# Mutating a minibinder against a DUF3418 domain

The target is a DUF3418 domain-containing protein from uncultured Nocardioides sp.

Target sequence: TWLRHYPRYLAAVAQRRERLPREVNRDRQLMDQVSGLQEAYLHRLAALPEGRLPSQQLRRVGWLLEEYRVSLWAQQLGTSVPVSDTRIRKALDQAG

Starting binder sequence: MRRRKKRRREDSRKDVKEDAKEFAEEIERFFRIAQKFFKRFDGDDDTPEPVIEVLEEMEFPMIMQKADTELDDERKEIKKERKKKKRKKKRRRK

The two are predicted to dock like this:
């Protein structure tokens, strides 16, 4: 499952937090890049019919957003798949 | 070494080095809360394993969004603390 990638995602959070006092403006710029994608994803989750679980394709988008965070704050850790704004938006559209 | 921040509970964040472990524990608790919610949907008997996997996969990105929010708040607090510190230094030391 995607949960095996959990340590990398937490390490990226820790690295973001460690660097935050030195790079306040950069941190804001990076988070701005994530925010639009994250909002779109959460909106799709909220639009699901009551009690309906998201499809595997839609759940994958959530994990791609975590890979995206790694690419932005902890690039040296590598990502499991290529990620970008465009790729994530396509995956979100395709998740129907 | 550098000074560590001390904050109030609601708006405060714990130190990153110790907080990484505690943050993982918080995520684990969040997964358990989600499971209990959907267990009620399933009638409190054996929850099917596929449903549990879906809940875990669905909740993790939302947990990371919470981390985003906490770090965004910490960024704002750092800016406020630096602004206050700059004013005090000016008043005291010129």
């Amino acid at each position: 499952t995607w949960l095996r990638h959990y340590p990398r995602y937490l390490a990226a959070v820790a690295q973001r937090r460690e660097r935050l006092p030195r790079e306040v403006n950069r941190d804001r710029q990076l988070m701005d890049q994530v925010s639009g994608l994250q909002e779109a994803y959460l909106h799709r989750l909220a639009a699901l019919p009551e009690g309906r679980l998201p499809s595997q394709q839609l759940r994958r988008v959530g994990w791609l957003l975590e890979e995206y965070r790694v690419s932005l704050w902890a690039q040296q850790l590598g990502t499991s798949v290529p990620v970008s704004d465009t790729r994530i938006r396509k995956a979100l559209d395709q998740a129907g | 070494m550098r000074r560590r921040k001390k904050r109030r509970r609601e708006d405060s964040r714990k130190d990153v080095k110790e907080d990484a472990k505690e943050f993982a524990e918080e995520i684990e608790r969040f997964f358990r809360i989600a499971q209990k919610f959907f267990k009620r949907f399933d009638g409190d008997d054996d929850t099917p394993e596929p449903v549990i996997e879906v809940l875990e996969e669905m909740e993790f990105p939302m947990i990371m969004q919470k981390a985003d929010t906490e770090l965004d708040d910490e960024r704002k607090e750092i800016k406020k603390e630096r602004k206050k510190k700059k004013r005090k230094k000016k008043r005291r030391r010129k």

All structures and binding effects here are computed predictions, untested by experiment.

## Step 1: F60N

With F60N, the complex is predicted to be more loosely bound. The binder's F60 lies against target Y6, Y9, W63 and E66, while the variant cannot be placed reliably. A small, polar asparagine is probably a poor substitute among so many aromatic rings.

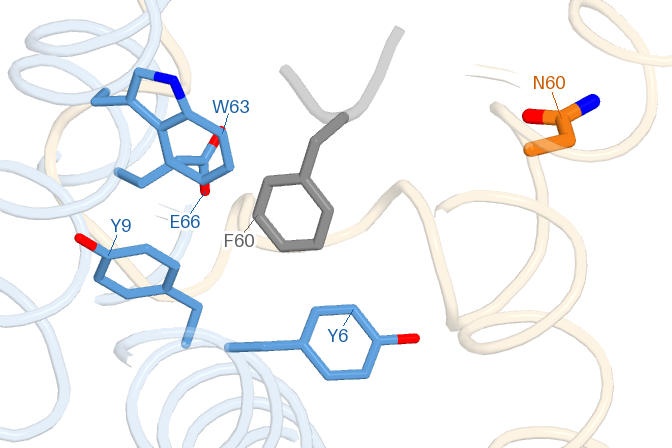
F60N overlaid on the earlier pose near target Y6, Y9, W63 and E66, with the old side chain gray, the new one orange and target residues blue. Each close-up shows one of several predicted models, with close polar atoms joined by dashes; some don't hold up in repeat predictions, and the text doesn't count them.

## Step 2: V54E, E57T, L71K

The binder bearing V54E, E57T and L71K underperforms the best design so far in prediction, and its position becomes uncertain. Originally, V54 touches target L53 and R59, E57 forms a salt bridge with R59, and L71 rests on target R16 and R17. Losing the bridge, charging a nonpolar contact or placing lysine beside arginines could each hurt.

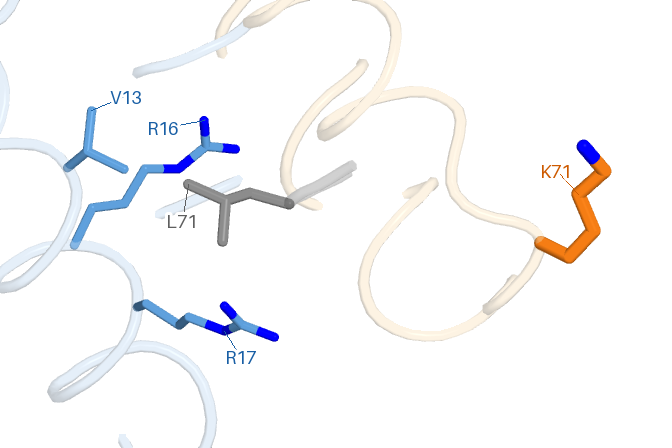
L71K overlaid on the earlier pose near target V13, R16 and R17.

## Step 3: V51Y

Once V51Y is introduced, the binder is expected to bind much as before. Tyrosine leans on target L53, which valine only grazes, but binder E56 loses contact with target L3. The extra bulk brings no evident benefit, and valine stays.

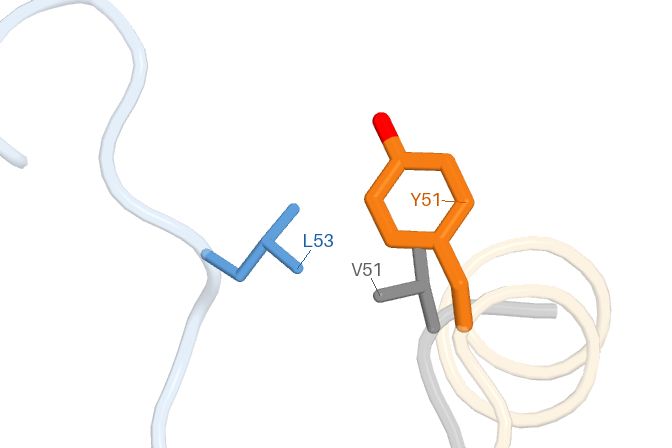
V51Y beside target L53.

## Step 4: M62H, I63F

By the model's reckoning, the M62H and I63F variant is a stronger binder than the best design so far. Neither original residue touches the target consistently, nor does H62, but F63 reaches target L10. The binder shifts, bringing its F31 to L10 and its A34 to target Y6 and P7, while F60 leaves target W63 and E66. Covering the leucine is a plausible benefit, though neither mutation is tested alone. Both are carried forward.

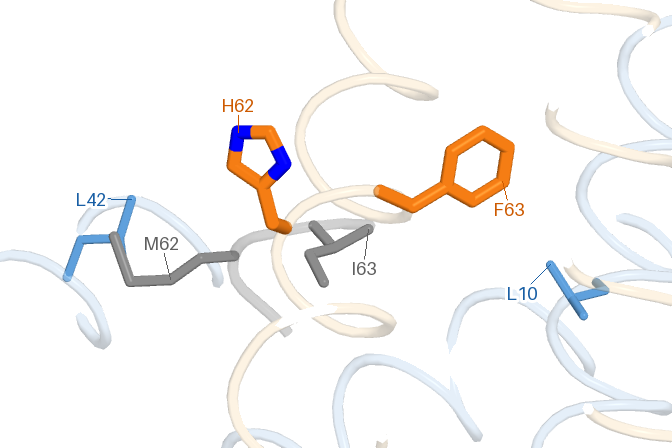
I63F and M62H with target L10 and L42.

## Step 5: E56F

With E56F, the modeled complex seems more tightly bound. In the current design, E56 touches target T1, W2 and L3 and hydrogen-bonds to the backbone of the latter two. Phenylalanine instead nestles against target L3 and Y6, and the binder repositions. This nonpolar patch apparently suits a ring well enough to outweigh the lost hydrogen bonds. E56F is kept.

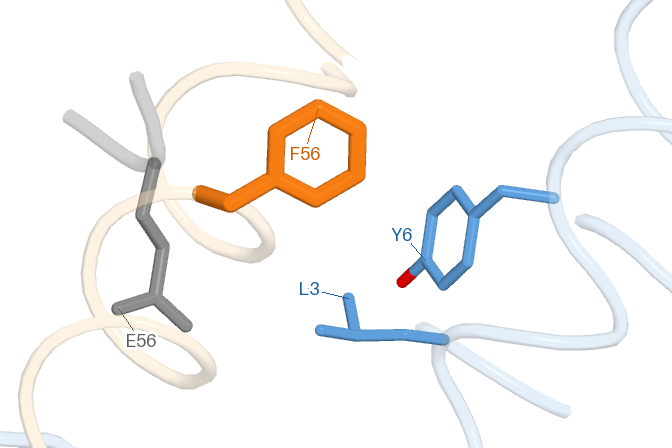
E56F near target L3 and Y6, with the old binder overlaid on the new pose.

## Step 6: F38I, P50E, I78Y

The binder bearing F38I, P50E and I78Y is predicted to perform like the best design so far. Binder positions 38 and 50 make no lasting target contact before or after. Tyrosine at 78 retains isoleucine's contacts with target L20 and P21 but misses V24, so the larger side chain reaches nothing new. None is retained.

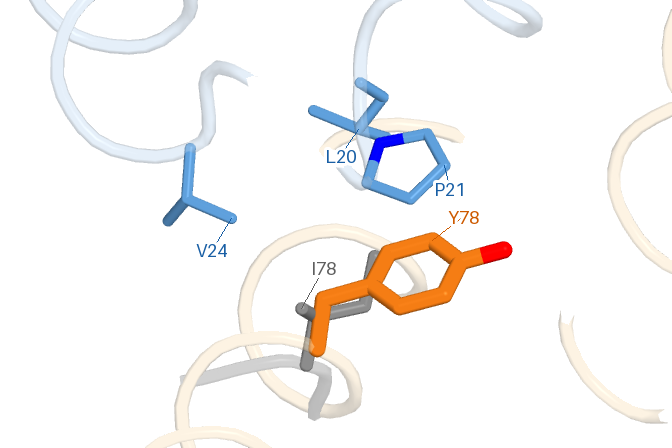
I78Y with target L20, P21 and V24.

## Step 7: P61A, M64S, Q65K

Once P61A, M64S and Q65K are introduced, the binder is expected to grip the target more tightly. P61 contacts target Y41 and L42 and makes a backbone hydrogen bond to target Q38, whereas alanine only brushes them. S64 trades methionine's contacts with target V13 and R69 for a hydrogen bond to target E66. K65 forms a salt bridge with target E39 and rests on L42, which glutamine scarcely reaches.

The new polar pairings may help, as may removing a proline from a helix, but their contributions cannot be separated. All three are carried forward.

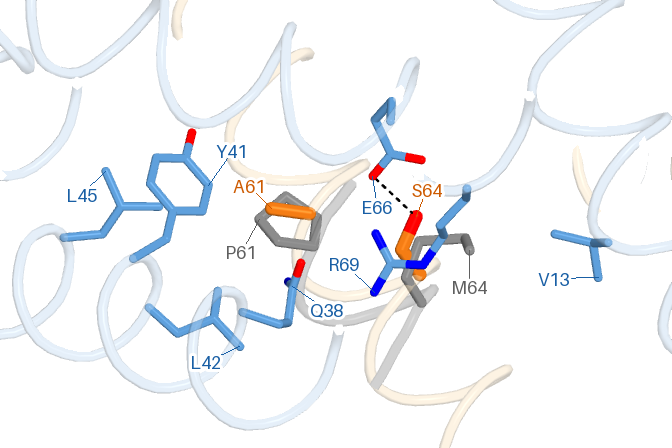
P61A and M64S among target V13, Q38, Y41, L42, E66 and R69.

## Step 8: E74V, R75I, R82L

By the model's reckoning, the E74V, R75I and R82L variant is a much weaker binder than the best design so far. V74 still touches target L20, but I75 loses arginine's salt bridge to target D27, and L82 loses the hydrogen bond to target P21's backbone. The binder also shifts. Nonpolar side chains cannot replace those bonds, which may explain the decline.

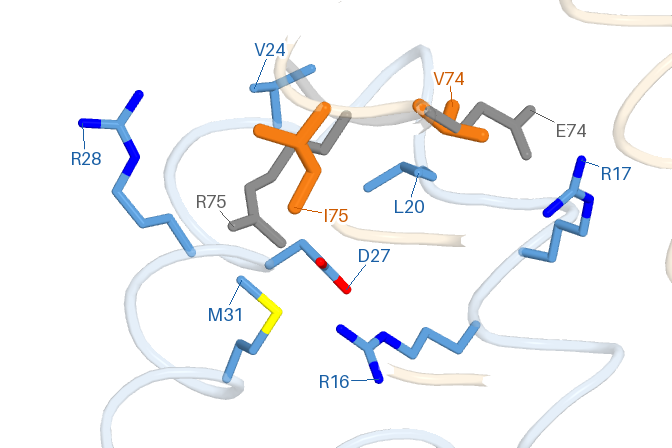
R75I and E74V near target R16, L20, V24, D27 and R28.

## Step 9: D42K, P50E, L71F

With D42K, P50E and L71F, the modeled complex seems about as tightly bound. Binder positions 42, in a loop, and 50 remain off the interface. F71 adds target V13 to leucine's contacts with R16 and R17, while binder D72 loses its salt bridge to R16. These changes may offset each other, and the mutations are set aside.

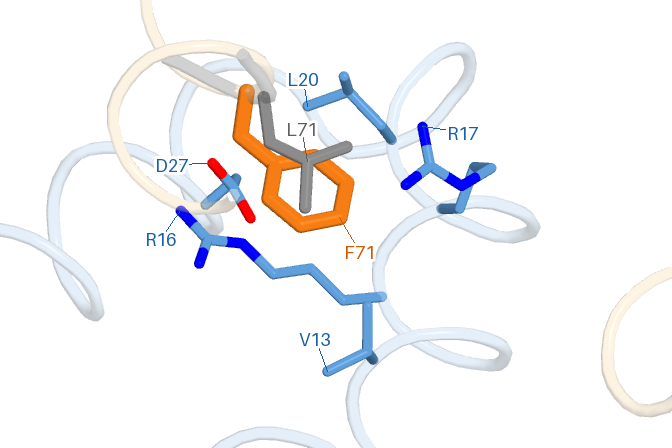
L71F near target V13, R16 and R17.

## Step 10: L71F, K76N

The binder bearing L71F and K76N falls short of the best design so far in prediction. F71 again gains target V13, and position 76 has no stable contact with either side chain. Elsewhere, binder E22 and E26 lose their packing against target R17 and V13, respectively. Since L71F also appears in the neutral step 9, the ring alone does not clearly explain this result.

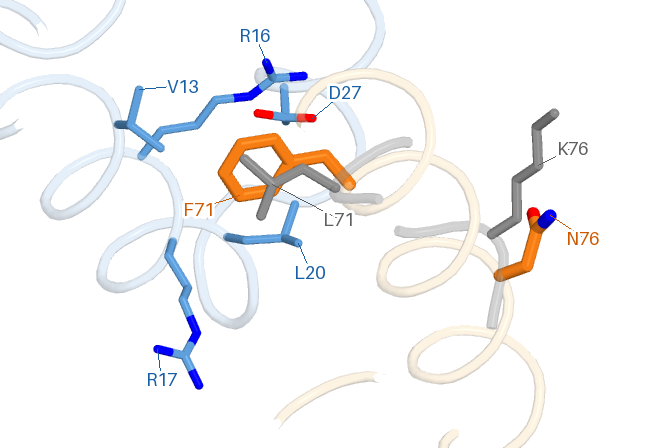
L71F and K76N with target V13, R16, R17, L20 and D27.

## Step 11: E53D

Once E53D is introduced, the binder is expected to bind far more loosely. E53 lies against target W2 and forms a salt bridge with target R59. Aspartate does neither, merely skimming target L3, and the binder shifts. The charge is unchanged, so the likely problem is reach: aspartate is one methylene group shorter.

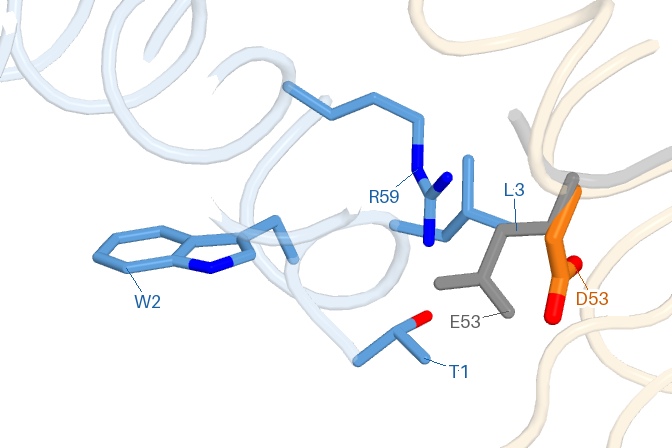
E53D with target T1, W2, L3 and R59.

## Step 12: F31L, M58I, K76N

By the model's reckoning, the F31L, M58I and K76N variant is far weaker than the best design so far, and no dependable binding arrangement emerges. Of the original residues, only M58 consistently touches the target, at L45 and P54. Branched isoleucine may fit there less well than flexible methionine, but F31L could also disturb the binder's own packing.

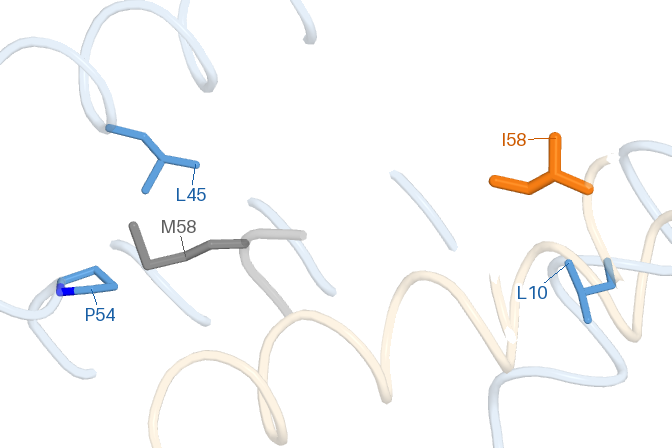
M58I overlaid on the earlier pose near target L10, L45 and P54.

## Step 13: F38G, L55Q

With F38G and L55Q, the modeled complex seems more loosely bound. In the current design, F38 touches target W2 and L55 touches target L53. Both contacts vanish and the binder moves. Lost nonpolar packing is a reasonable explanation, and glycine may also destabilize the binder's first helix.

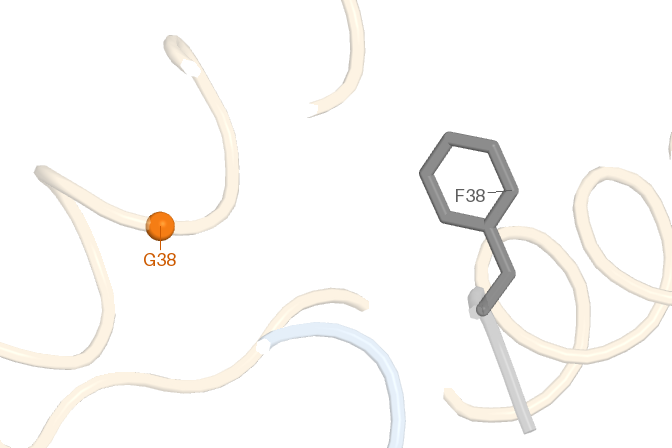
F38G with the old binder overlaid on the new pose and no target residue close enough to draw.

## Step 14: E26V, E53D, K65L

The binder bearing E26V, E53D and K65L is predicted to fare far worse than the best design so far, and its placement is unresolved. The original residues form salt bridges with target R17, R59 and E39, respectively. E53D alone causes a large predicted loss in step 11, so the cost of the other two is unknown.

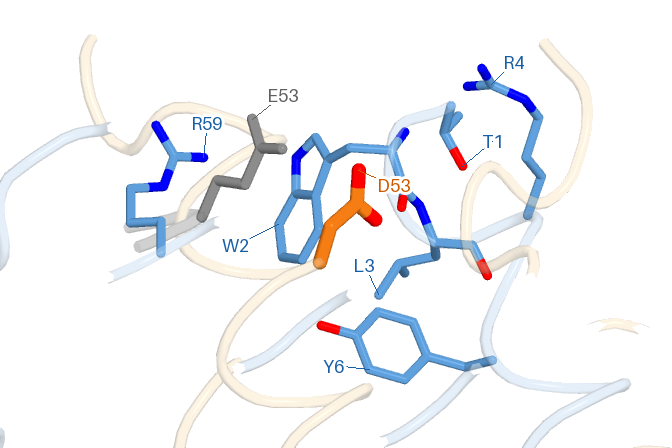
E53D overlaid on the earlier pose near target W2, L3 and R59.

## Step 15: I78Y

Once I78Y is introduced alone, the binder is expected to bind about as before. As in step 6, tyrosine contacts target L20 and P21 but not V24. Binder R82 also loses its hydrogen bond to P21, suggesting that this bond is dispensable here. Isoleucine stays.

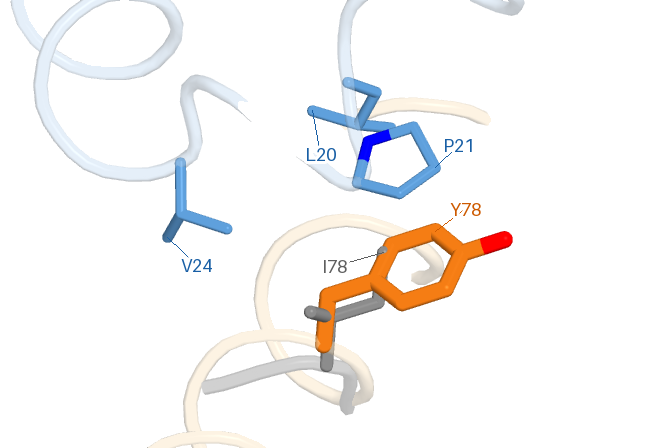
I78Y beside target L20, P21 and V24.

## Step 16: E18A, E22K

By the model's reckoning, the E18A and E22K variant binds about as well as the best design so far. Binder A18 largely gives up glutamate's contact with target E18. K22 keeps contact with target A14 and E18 but loses R17. This stretch of the first helix seems tolerant, and neither mutation is kept.

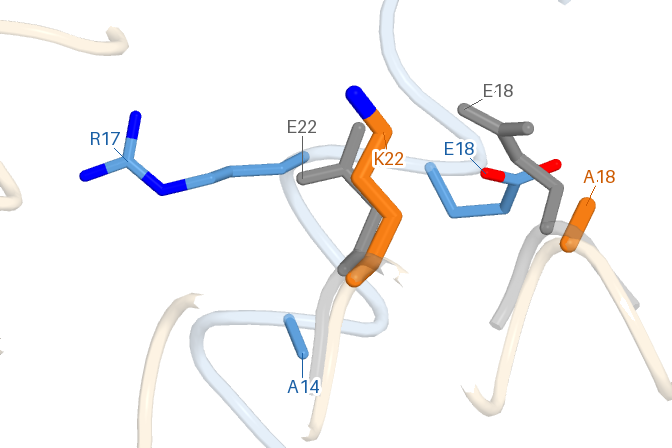
E22K and E18A near target A14, R17 and E18.

## What this target wants from a binder

The best design overall comes from step 7 and carries E56F, P61A, M62H, I63F, M64S and Q65K. It is predicted to bind far better than the start, with a confidently modeled interface.

Final binder sequence: MRRRKKRRREDSRKDVKEDAKEFAEEIERFFRIAQKFFKRFDGDDDTPEPVIEVLFEMEFAHFSKKADTELDDERKEIKKERKKKKRKKKRRRK

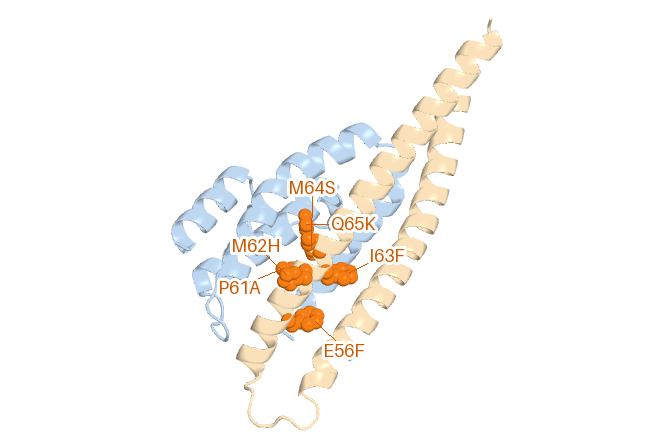
The final complex, with the target pale blue, the binder pale orange and side chains that differ from the start as orange spheres.

The predictions favor an aromatic patch on the binder's second helix, with F56, F60 and F63 covering target W2, L3, Y6, Y9 and L10. Single mutations support phenylalanine at 56 and 60, and the longer acid, glutamate, at 53 to reach target R59.

Evidence from combined mutations favors nonpolar V54, L55 and M58 against target L45, L53 and P54. It also favors matched polar partners: binder E57 with target R59, S64 with E66, K65 with E39, and R75 with D27.

The predictions argue against shortening E53, making position 60 small and polar, or replacing groups of charged contacts with nonpolar side chains. Larger rings at binder positions 51, 71 and 78 bring no predicted gain.